The starting design is a 121-residue nanobody modelled against an MPN domain-containing protein.

Target sequence: MNQPPVSISREILEKIYRLARLGFPNEICGWLRGDSEKKIINEIRPAENVYNSNNHPVTLDRTSETAYVISSKDVLHMNAQMEEINPPLVIYHSHPNGKAYFSETDKVVATDPWNEGPSYPVQQLVVGIDSKIVQESRLYSWDDKEKEFIEVRYYEGGDF

Starting binder: QVQLVESGGGMVQPGGSLRLSCAASGFTYDNYDDSWVRRAPGKGPEWVSTIEGSDGTPSYADSVKGRFTISRDNAKNTLYLQMNSLKPEDTALYYCARTDYYNTFQFSAHWGQGTQVTVSS

This is the structural model for those sequences.
Amino acid sequence: MNQPPVSISREILEKIYRLARLGFPNEICGWLRGDSEKKIINEIRPAENVYNSNNHPVTLDRTSETAYVISSKDVLHMNAQMEEINPPLVIYHSHPNGKAYFSETDKVVATDPWNEGPSYPVQQLVVGIDSKIVQESRLYSWDDKEKEFIEVRYYEGGDF
Amino acid sequence: QVQLVESGGGMVQPGGSLRLSCAASGFTYDNYDDSWVRRAPGKGPEWVSTIEGSDGTPSYADSVKGRFTISRDNAKNTLYLQMNSLKPEDTALYYCARTDYYNTFQFSAHWGQGTQVTVSS
């Protein structure tokens, strides 16, 4: 069974869209904090994307334009926040190809190496941005029966 | 099964030095970053330093630059933090942490139990 989508306001979503434009053509990443009982997002925590194929030898030959790796500093910060009353509920990243589909690379990033569950107990927001606009974004949640992330919400893009 | 064990904490006067160690065991992945994070009384976690992957690139919080040095002995699987010119505001529980990469993009954070550093006159 999948978890219901967390609630992300248009205001918060548009702040993420502006961040994606500022980082374009590089992928941006970060996480969203919120009320875990009400499942409402209330804070954006941008993270440093430190993707560098030289530092990750298993990495497919990619740049920050097509991949993201959250810095160790930010990972430790996010991990520590999991124990707080306003924990991380969503990890977000952008795709500079305009498409918000959950790619095979995204699945590898978000899933533990045994493919039994998500690496973090969070939903995944993908923002599709291209040279012209933010085309769309999509929210994904882990489905325990199917052992995969499934789309649980679609959001319209905008002129960002 | 994975384990990080800190040692080397203690009491020291302002201006003094300490060297923290963190012994790592049970880890199977070769691609990781190691970090020091501290918690002062009544405060949240404060990142101190990271030594990156296989190339050994260090980075530091502004509050410790020039005073602290992170290093790693891969043969002993041991992380170090040399702390010089210690100040009372460096008083904290110091944790080592390892961020493992299971594959190109996944992170898993592992923490030690911490070692206490107290700087007082």

Numbering runs sequentially along each chain, not by an antibody scheme, and residues are the binder's unless assigned to the target. Structures and effects on binding alike are computational predictions, not measurements.

The nanobody lies along a target helix spanning Ser72 to Ala80, touching it with Asp33 of CDR1, framework residues Pro45, Trp47 and Trp111, and Ala97, Thr99 and Ala109 of CDR3. The CDR3 aromatics Tyr101, Tyr102, Phe105 and Phe107 reach the target's His56, Pro113, Val109 and Ile70, respectively. This design is our first reference, the best so far against which each step is judged.

## Step 1: A97M and Q106S

Binding is evaluated for A97M with Q106S, both in CDR3, and is predicted to suffer greatly. Ala97 rests on target Leu76, while Gln106 grazes target Val109. Methionine may be too long to fit against the helix, but the variant has no reliable pose, and neither mutation is tested alone.

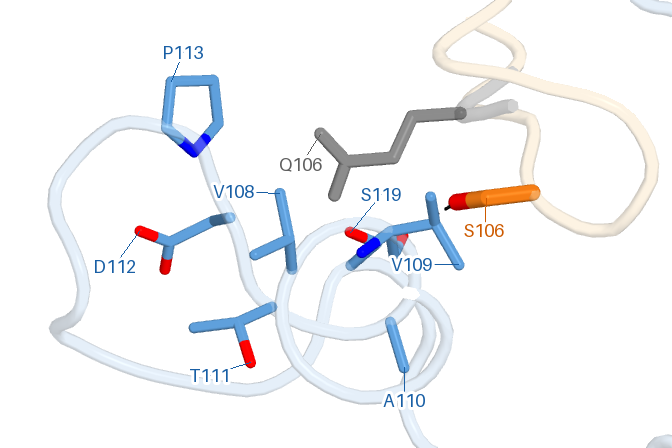
Q106S, with the old side chain gray, the new one orange, and target residues including Val108, Val109 and Pro113 blue. Each close-up shows one of several predicted models, with close polar atoms joined by dashes; the discussion ignores those that don't recur across predictions.

## Step 2: E52R and T99V

In complex with the target, the E52R and T99V variant is predicted to bind more favorably than the reference. In CDR2, Glu52 has no stable contact, whereas Arg52 lies along the target's Asn55 to Pro57 and hydrogen-bonds to the target backbone at Asn54 and Asn55. Val99 trades a hydroxyl for a methyl, keeping target Ser72 and Val75 and adding the hydrophobic Leu76. Either change could help, and both carry forward.

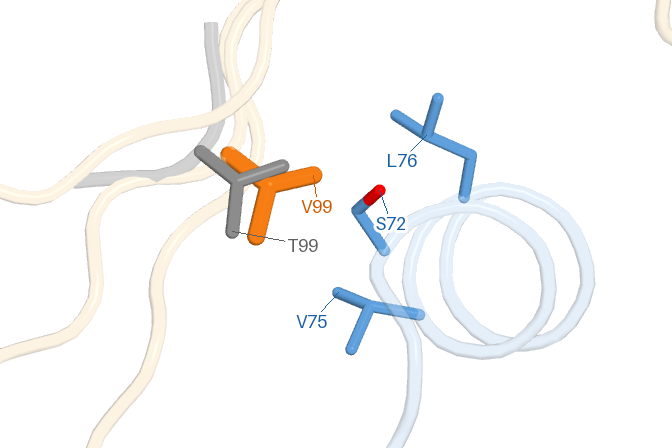
T99V beside target Ser72, Val75 and Leu76.

## Step 3: D33L and D55H

D33L with D55H is predicted to reduce affinity sharply. Asp33 hydrogen-bonds to target Ser72, which a leucine side chain cannot do, while Asp55 in CDR2 has no consistent partner. Position 33 is thus the likelier cause, although the variant cannot be placed with confidence.

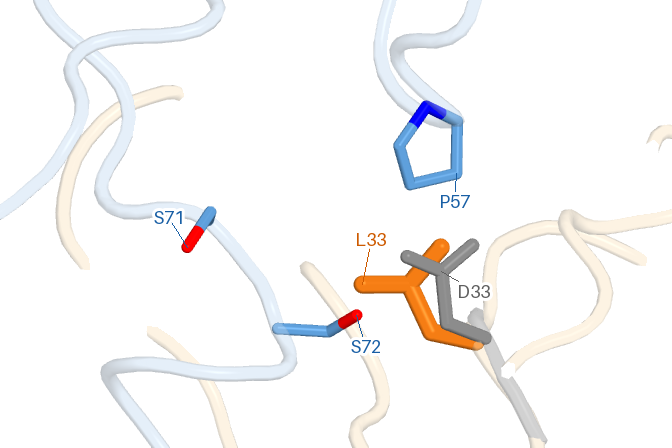
D33L, overlaid on the earlier pose, near target Pro57, Ser71 and Ser72.

## Step 4: Y101N and F105S

Evaluated together, Y101N and F105S hurt predicted binding. Tyr101 leans on target Pro57 and Val58 and bonds to the Ser72 backbone; Asn101 offers only a hydrogen bond to that serine. Ser105 loses phenylalanine's contact with target Val109, and the binder shifts. Small polar groups probably cannot replace the surface these rings bury.

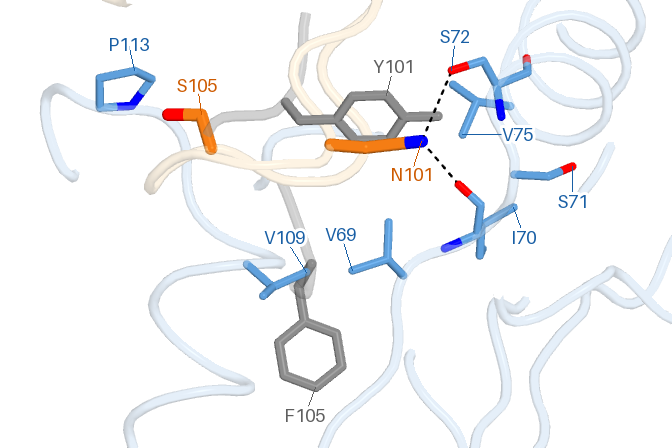
Y101N and F105S with target residues including Ser72, Val75 and Val109.

## Step 5: N31Q and R52Y

In simulation, the N31Q and R52Y variant is predicted to bind more favorably than the reference. In CDR1, the longer Gln31 reaches target Pro57 as well as Val58. Tyr52 retains only target Asn55 from arginine's contacts, but nearby Ser54 takes over the bonds to the target's Asn54 and Asn55 backbone. CDR2 may simply sit better this way. Both mutations join the reference.

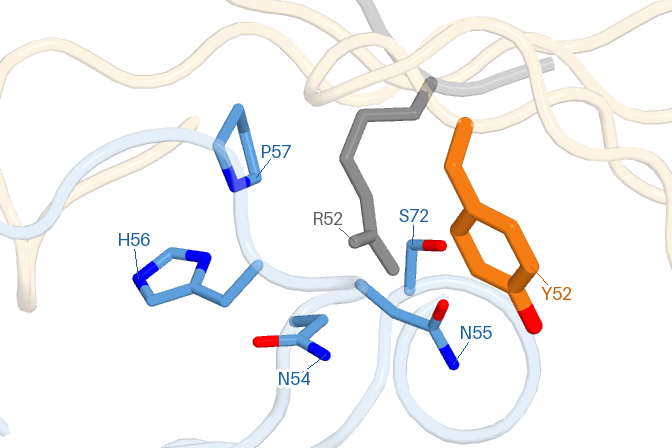
R52Y beside target Asn54, Asn55, His56 and Pro57.

## Step 6: Q106P

Compared with the reference, Q106P is predicted to weaken affinity greatly. Gln106 now hydrogen-bonds to the target backbone at Val108 and Thr111. Proline only brushes target Val75 and Val109, and the binder moves, taking Gln31 off target Pro57 and Val58. Proline cannot donate hydrogen bonds and restricts the backbone, and either property could unsettle CDR3.

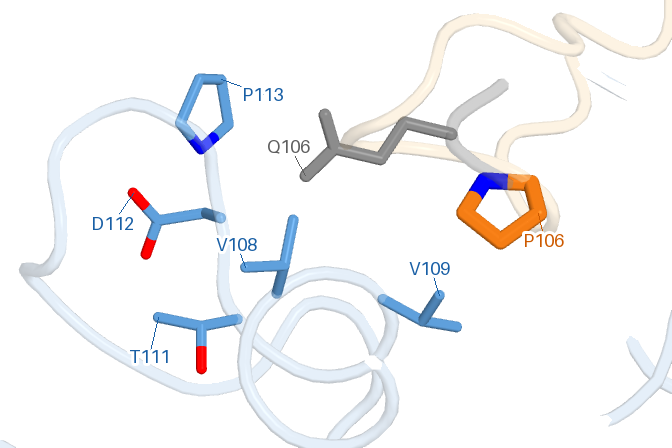
Q106P near target Val108, Thr111 and Pro113.

## Step 7: D33Y and F105L

Binding is computed for D33Y with F105L, and it falls steeply, leaving no trustworthy pose. In the reference, Asp33 bonds to target Ser72, and Phe105 nestles among the target's Tyr51, Ala67, Val69, Thr105, Val108 and Val109. Tyrosine may crowd the first site and leucine underfill the second, but their effects cannot be separated.

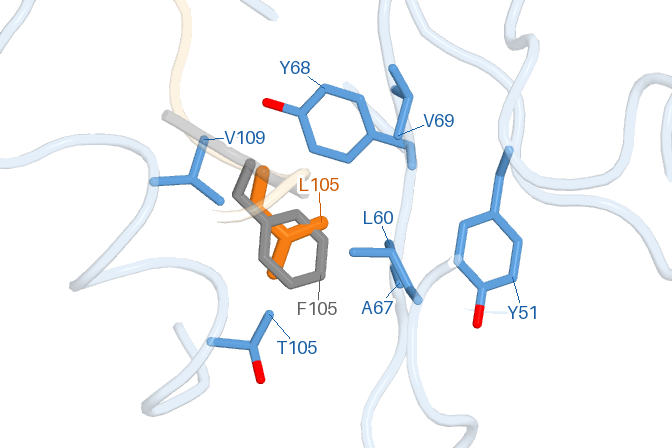
F105L among target residues including Tyr51, Ala67, Val69 and Val109.

## Step 8: Y52R

The modelled Y52R variant binds less favorably than the reference. Where tyrosine simply rests on target Asn55, arginine bonds to the target backbone at Asn55 and His56. However, Ser54 loses its own backbone bonds, suggesting that the two compete for this loop. A residue can gain hydrogen bonds while the interface as a whole loses out.

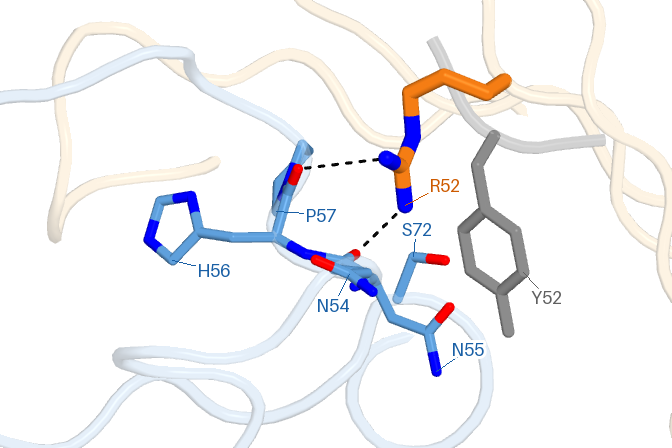
Y52R alongside target Asn54 to Pro57 and Ser72.

## Step 9: Q31N and Y102T

Q31N with Y102T is expected to lower affinity substantially. The shorter Asn31 scarcely reaches target Pro57 and loses Val58, while Thr102 gives up the ring's contact with target Trp114. Thr104 and Phe105 also lose contacts, so the disturbance seems to spread along CDR3.

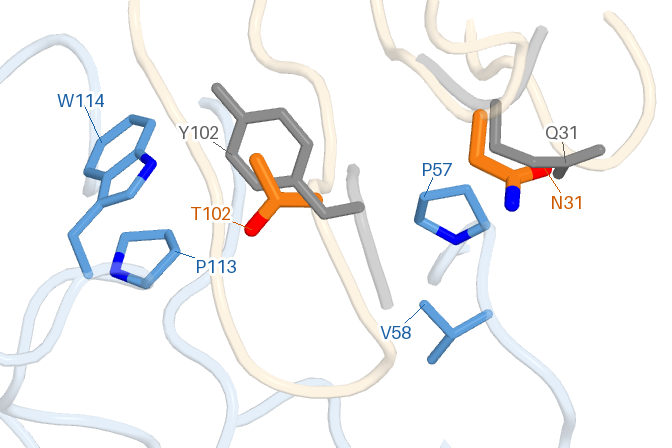
Q31N and Y102T with target Pro57, Val58, Pro113 and Trp114.

## Step 10: F105V and A109L

On evaluation, F105V with A109L badly hurts predicted binding. Val105 keeps the target's Tyr51, Val69 and Val109 but loses Ala67, Thr105 and Val108. Leu109 presses against target Val75, Leu76 and Asn79, which alanine only skims. The partly emptied pocket is a plausible cause, though leucine could also crowd the helix.

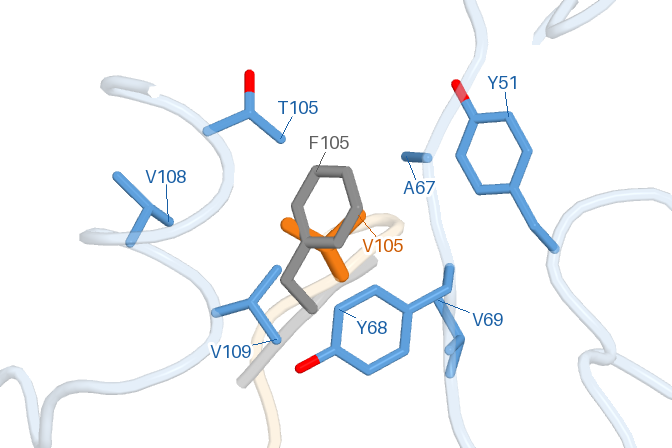
F105V among target residues including Tyr51, Val69, Val108 and Val109.

## Step 11: A109V

In the simulated complex, the A109V variant is predicted to bind more favorably than the reference. Alanine's glancing contact with the target helix becomes definite packing against Asn79, although Gln31 slips off target Pro57. A modestly larger hydrophobic side chain probably fills spare room here. The mutation is kept.

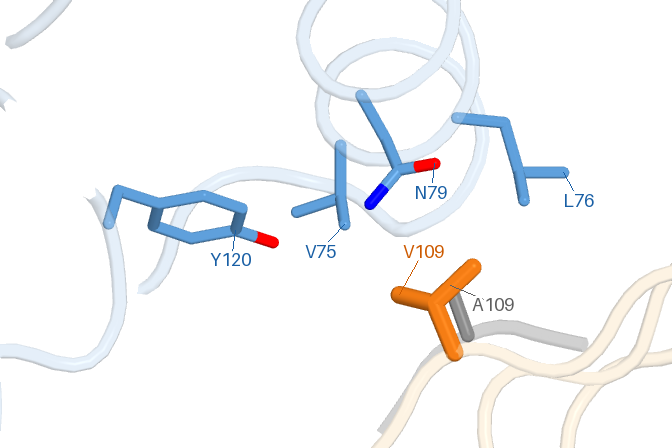
A109V beside target Val75, Leu76, Asn79 and Tyr120.

## Step 12: F105M

F105M is predicted to reduce affinity. Of phenylalanine's partners, methionine keeps only target Val109, turning instead to the target's Thr66, Tyr68 and Ala110. Thr104 also loses its bonds to target Asp61. Hydrophobicity alone seems insufficient: a flexible chain does not reproduce the fit of a flat, rigid ring.

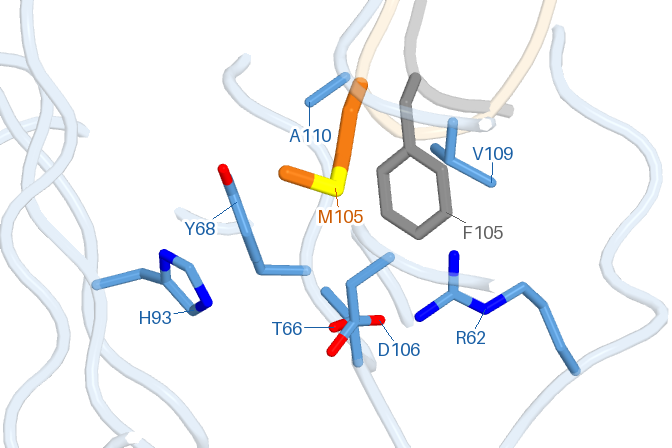
F105M, with the old binder overlaid on the new pose, near target Thr66, Tyr68, Val109 and Ala110.

## Step 13: S35W and N103E

Binding is evaluated for S35W with N103E, and the prediction is far poorer. Ser35 in CDR1 lightly touches target Leu76, as Asn103 in CDR3 does target Val58 and Asp61. Tryptophan might clash with the helix, and glutamate might repel the aspartate, but without a dependable pose these remain guesses.

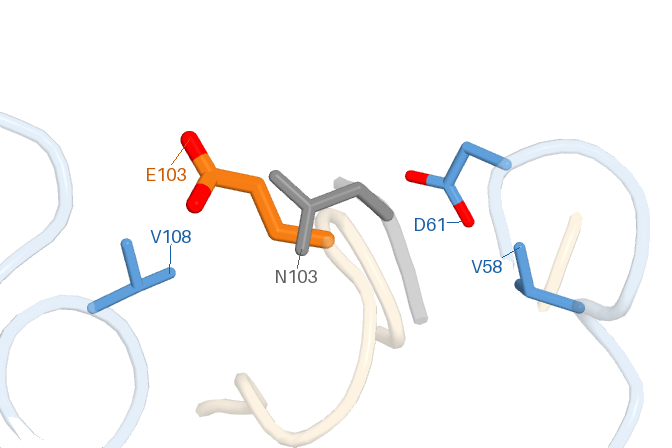
N103E, overlaid on the earlier pose, near target Val58, Asp61 and Val108.

## Step 14: N103P and V109A

The N103P and V109A variant is expected to bind much less favorably. Position 103 remains marginal and Ala109 still meets target Asn79, so local contacts explain little. Elsewhere, Thr104 leaves target Tyr51, and framework Arg39 loses its bonds to target Ala80 and Glu84. Undoing step 11 probably contributes, and proline may also reshape the loop.

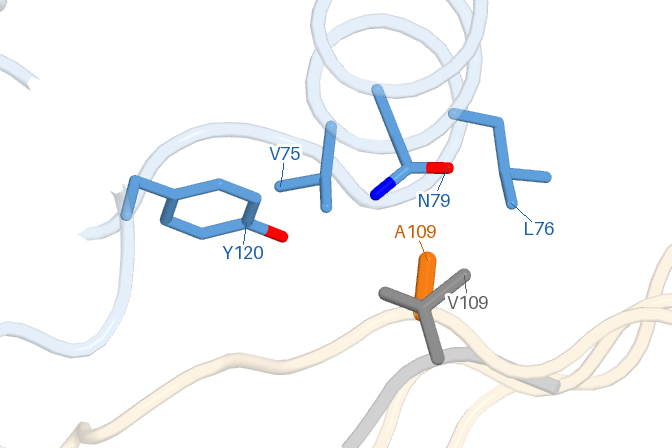
V109A beside target Val75, Leu76, Asn79 and Tyr120.

## Step 15: Y52E and Y101Q

Y52E with Y101Q is predicted to cut affinity severely, and no credible pose emerges. Both tyrosines lie on one target loop, Tyr52 at its Asn55 and Tyr101 across its His56, Pro57 and Val58. Flexible polar side chains presumably support that loop poorly.

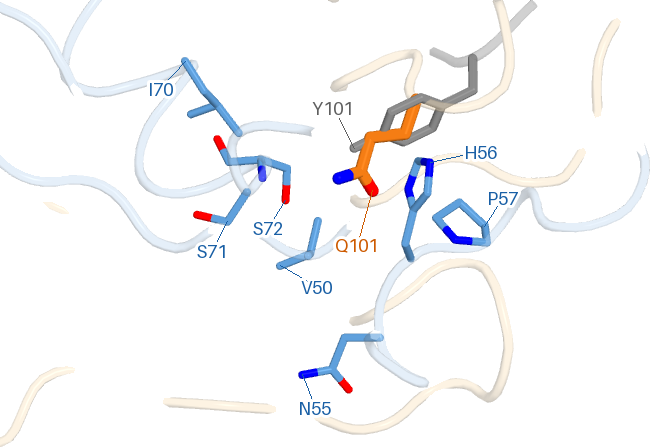
Y101Q, overlaid on the earlier pose, near target His56, Pro57 and Ser72.

## Step 16: T104A

Evaluated alone, T104A does great harm to computed binding. Thr104 touches target Tyr51, bonds through its backbone to target His56 and Asp61, and adds a side-chain bond to that aspartate. Alanine merely grazes target Tyr68, Val69 and Val109. Since even the backbone bonds disappear, threonine's side chain likely holds this stretch of CDR3 in place.

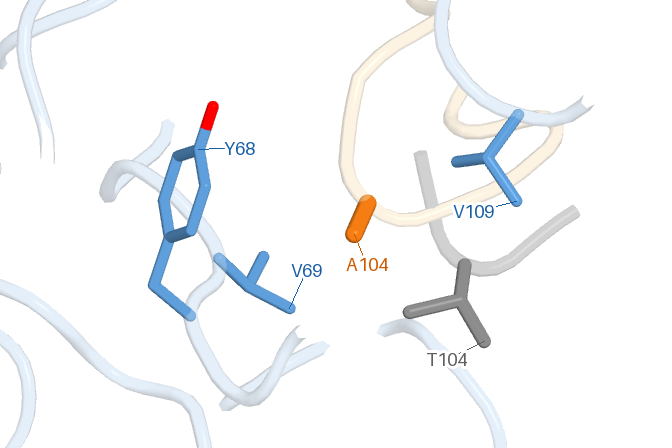
T104A, with the old binder overlaid on the new pose, near target Tyr68, Val69 and Val109.

## Step 17: S54I and N103L

The modelled S54I and N103L variant binds far less favorably than the reference. Ile54 still meets target Pro57 but lacks serine's bonds to the target's Asn54 and Asn55 backbone. Leu103 finds no lasting partner, and Thr104 loses its packing against target Tyr51. The missing hydroxyl and a disturbed CDR3 could each contribute.

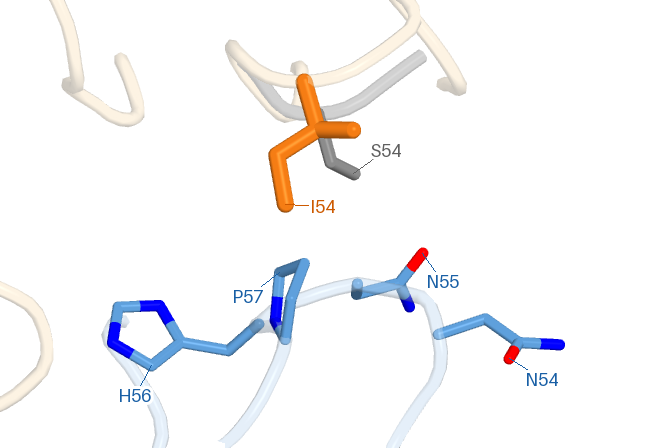
S54I beside target Asn54, Asn55, His56 and Pro57.

## The resulting design

The best design overall carries N31Q, E52Y, T99V and A109V, and is predicted to bind far better than the start.

Final binder: QVQLVESGGGMVQPGGSLRLSCAASGFTYDQYDDSWVRRAPGKGPEWVSTIYGSDGTPSYADSVKGRFTISRDNAKNTLYLQMNSLKPEDTALYYCARVDYYNTFQFSVHWGQGTQVTVSS

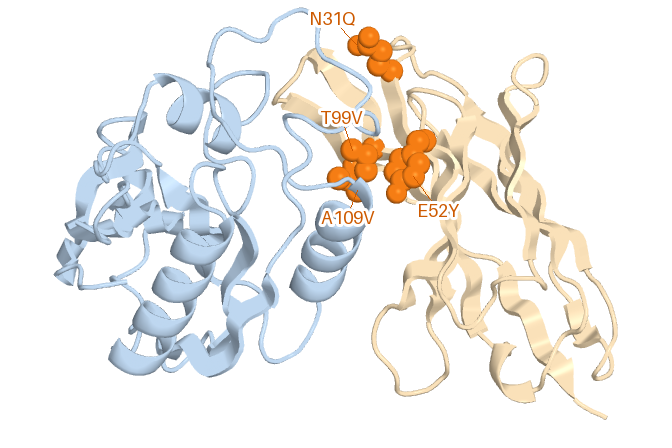
The whole final complex, with the target pale blue, the binder pale orange, and side chains that differ from the start as orange spheres.

Along the target helix, the predictions favor compact hydrophobic residues: Ala97, Val99 and Val109, flanked by framework Val37, Pro45, Trp47 and Trp111. Polar links secure either end, with Asp33 bonding to target Ser72 and Arg39 forming a salt bridge with target Glu84.

Against the target loop from Asn54 to Asp61, they favor tyrosines at 52 and 101, the reach of Gln31, and small hydroxyl side chains at Ser54 and Thr104. The pocket around target Tyr51, Val69 and Val109 prefers the ring of Phe105, while Gln106 bonds to the adjacent target backbone and Tyr102 covers target Pro113.

Single mutations support Tyr52, Thr104, Phe105, Gln106 and Val109 most directly; the other preferences rest on paired changes or contacts alone. The predictions argue against removing interface rings, stripping the hydrogen-bonding groups at 54, 104 and 106, or putting proline into this CDR3, and more tentatively against adding bulk at 33, 35 or 97.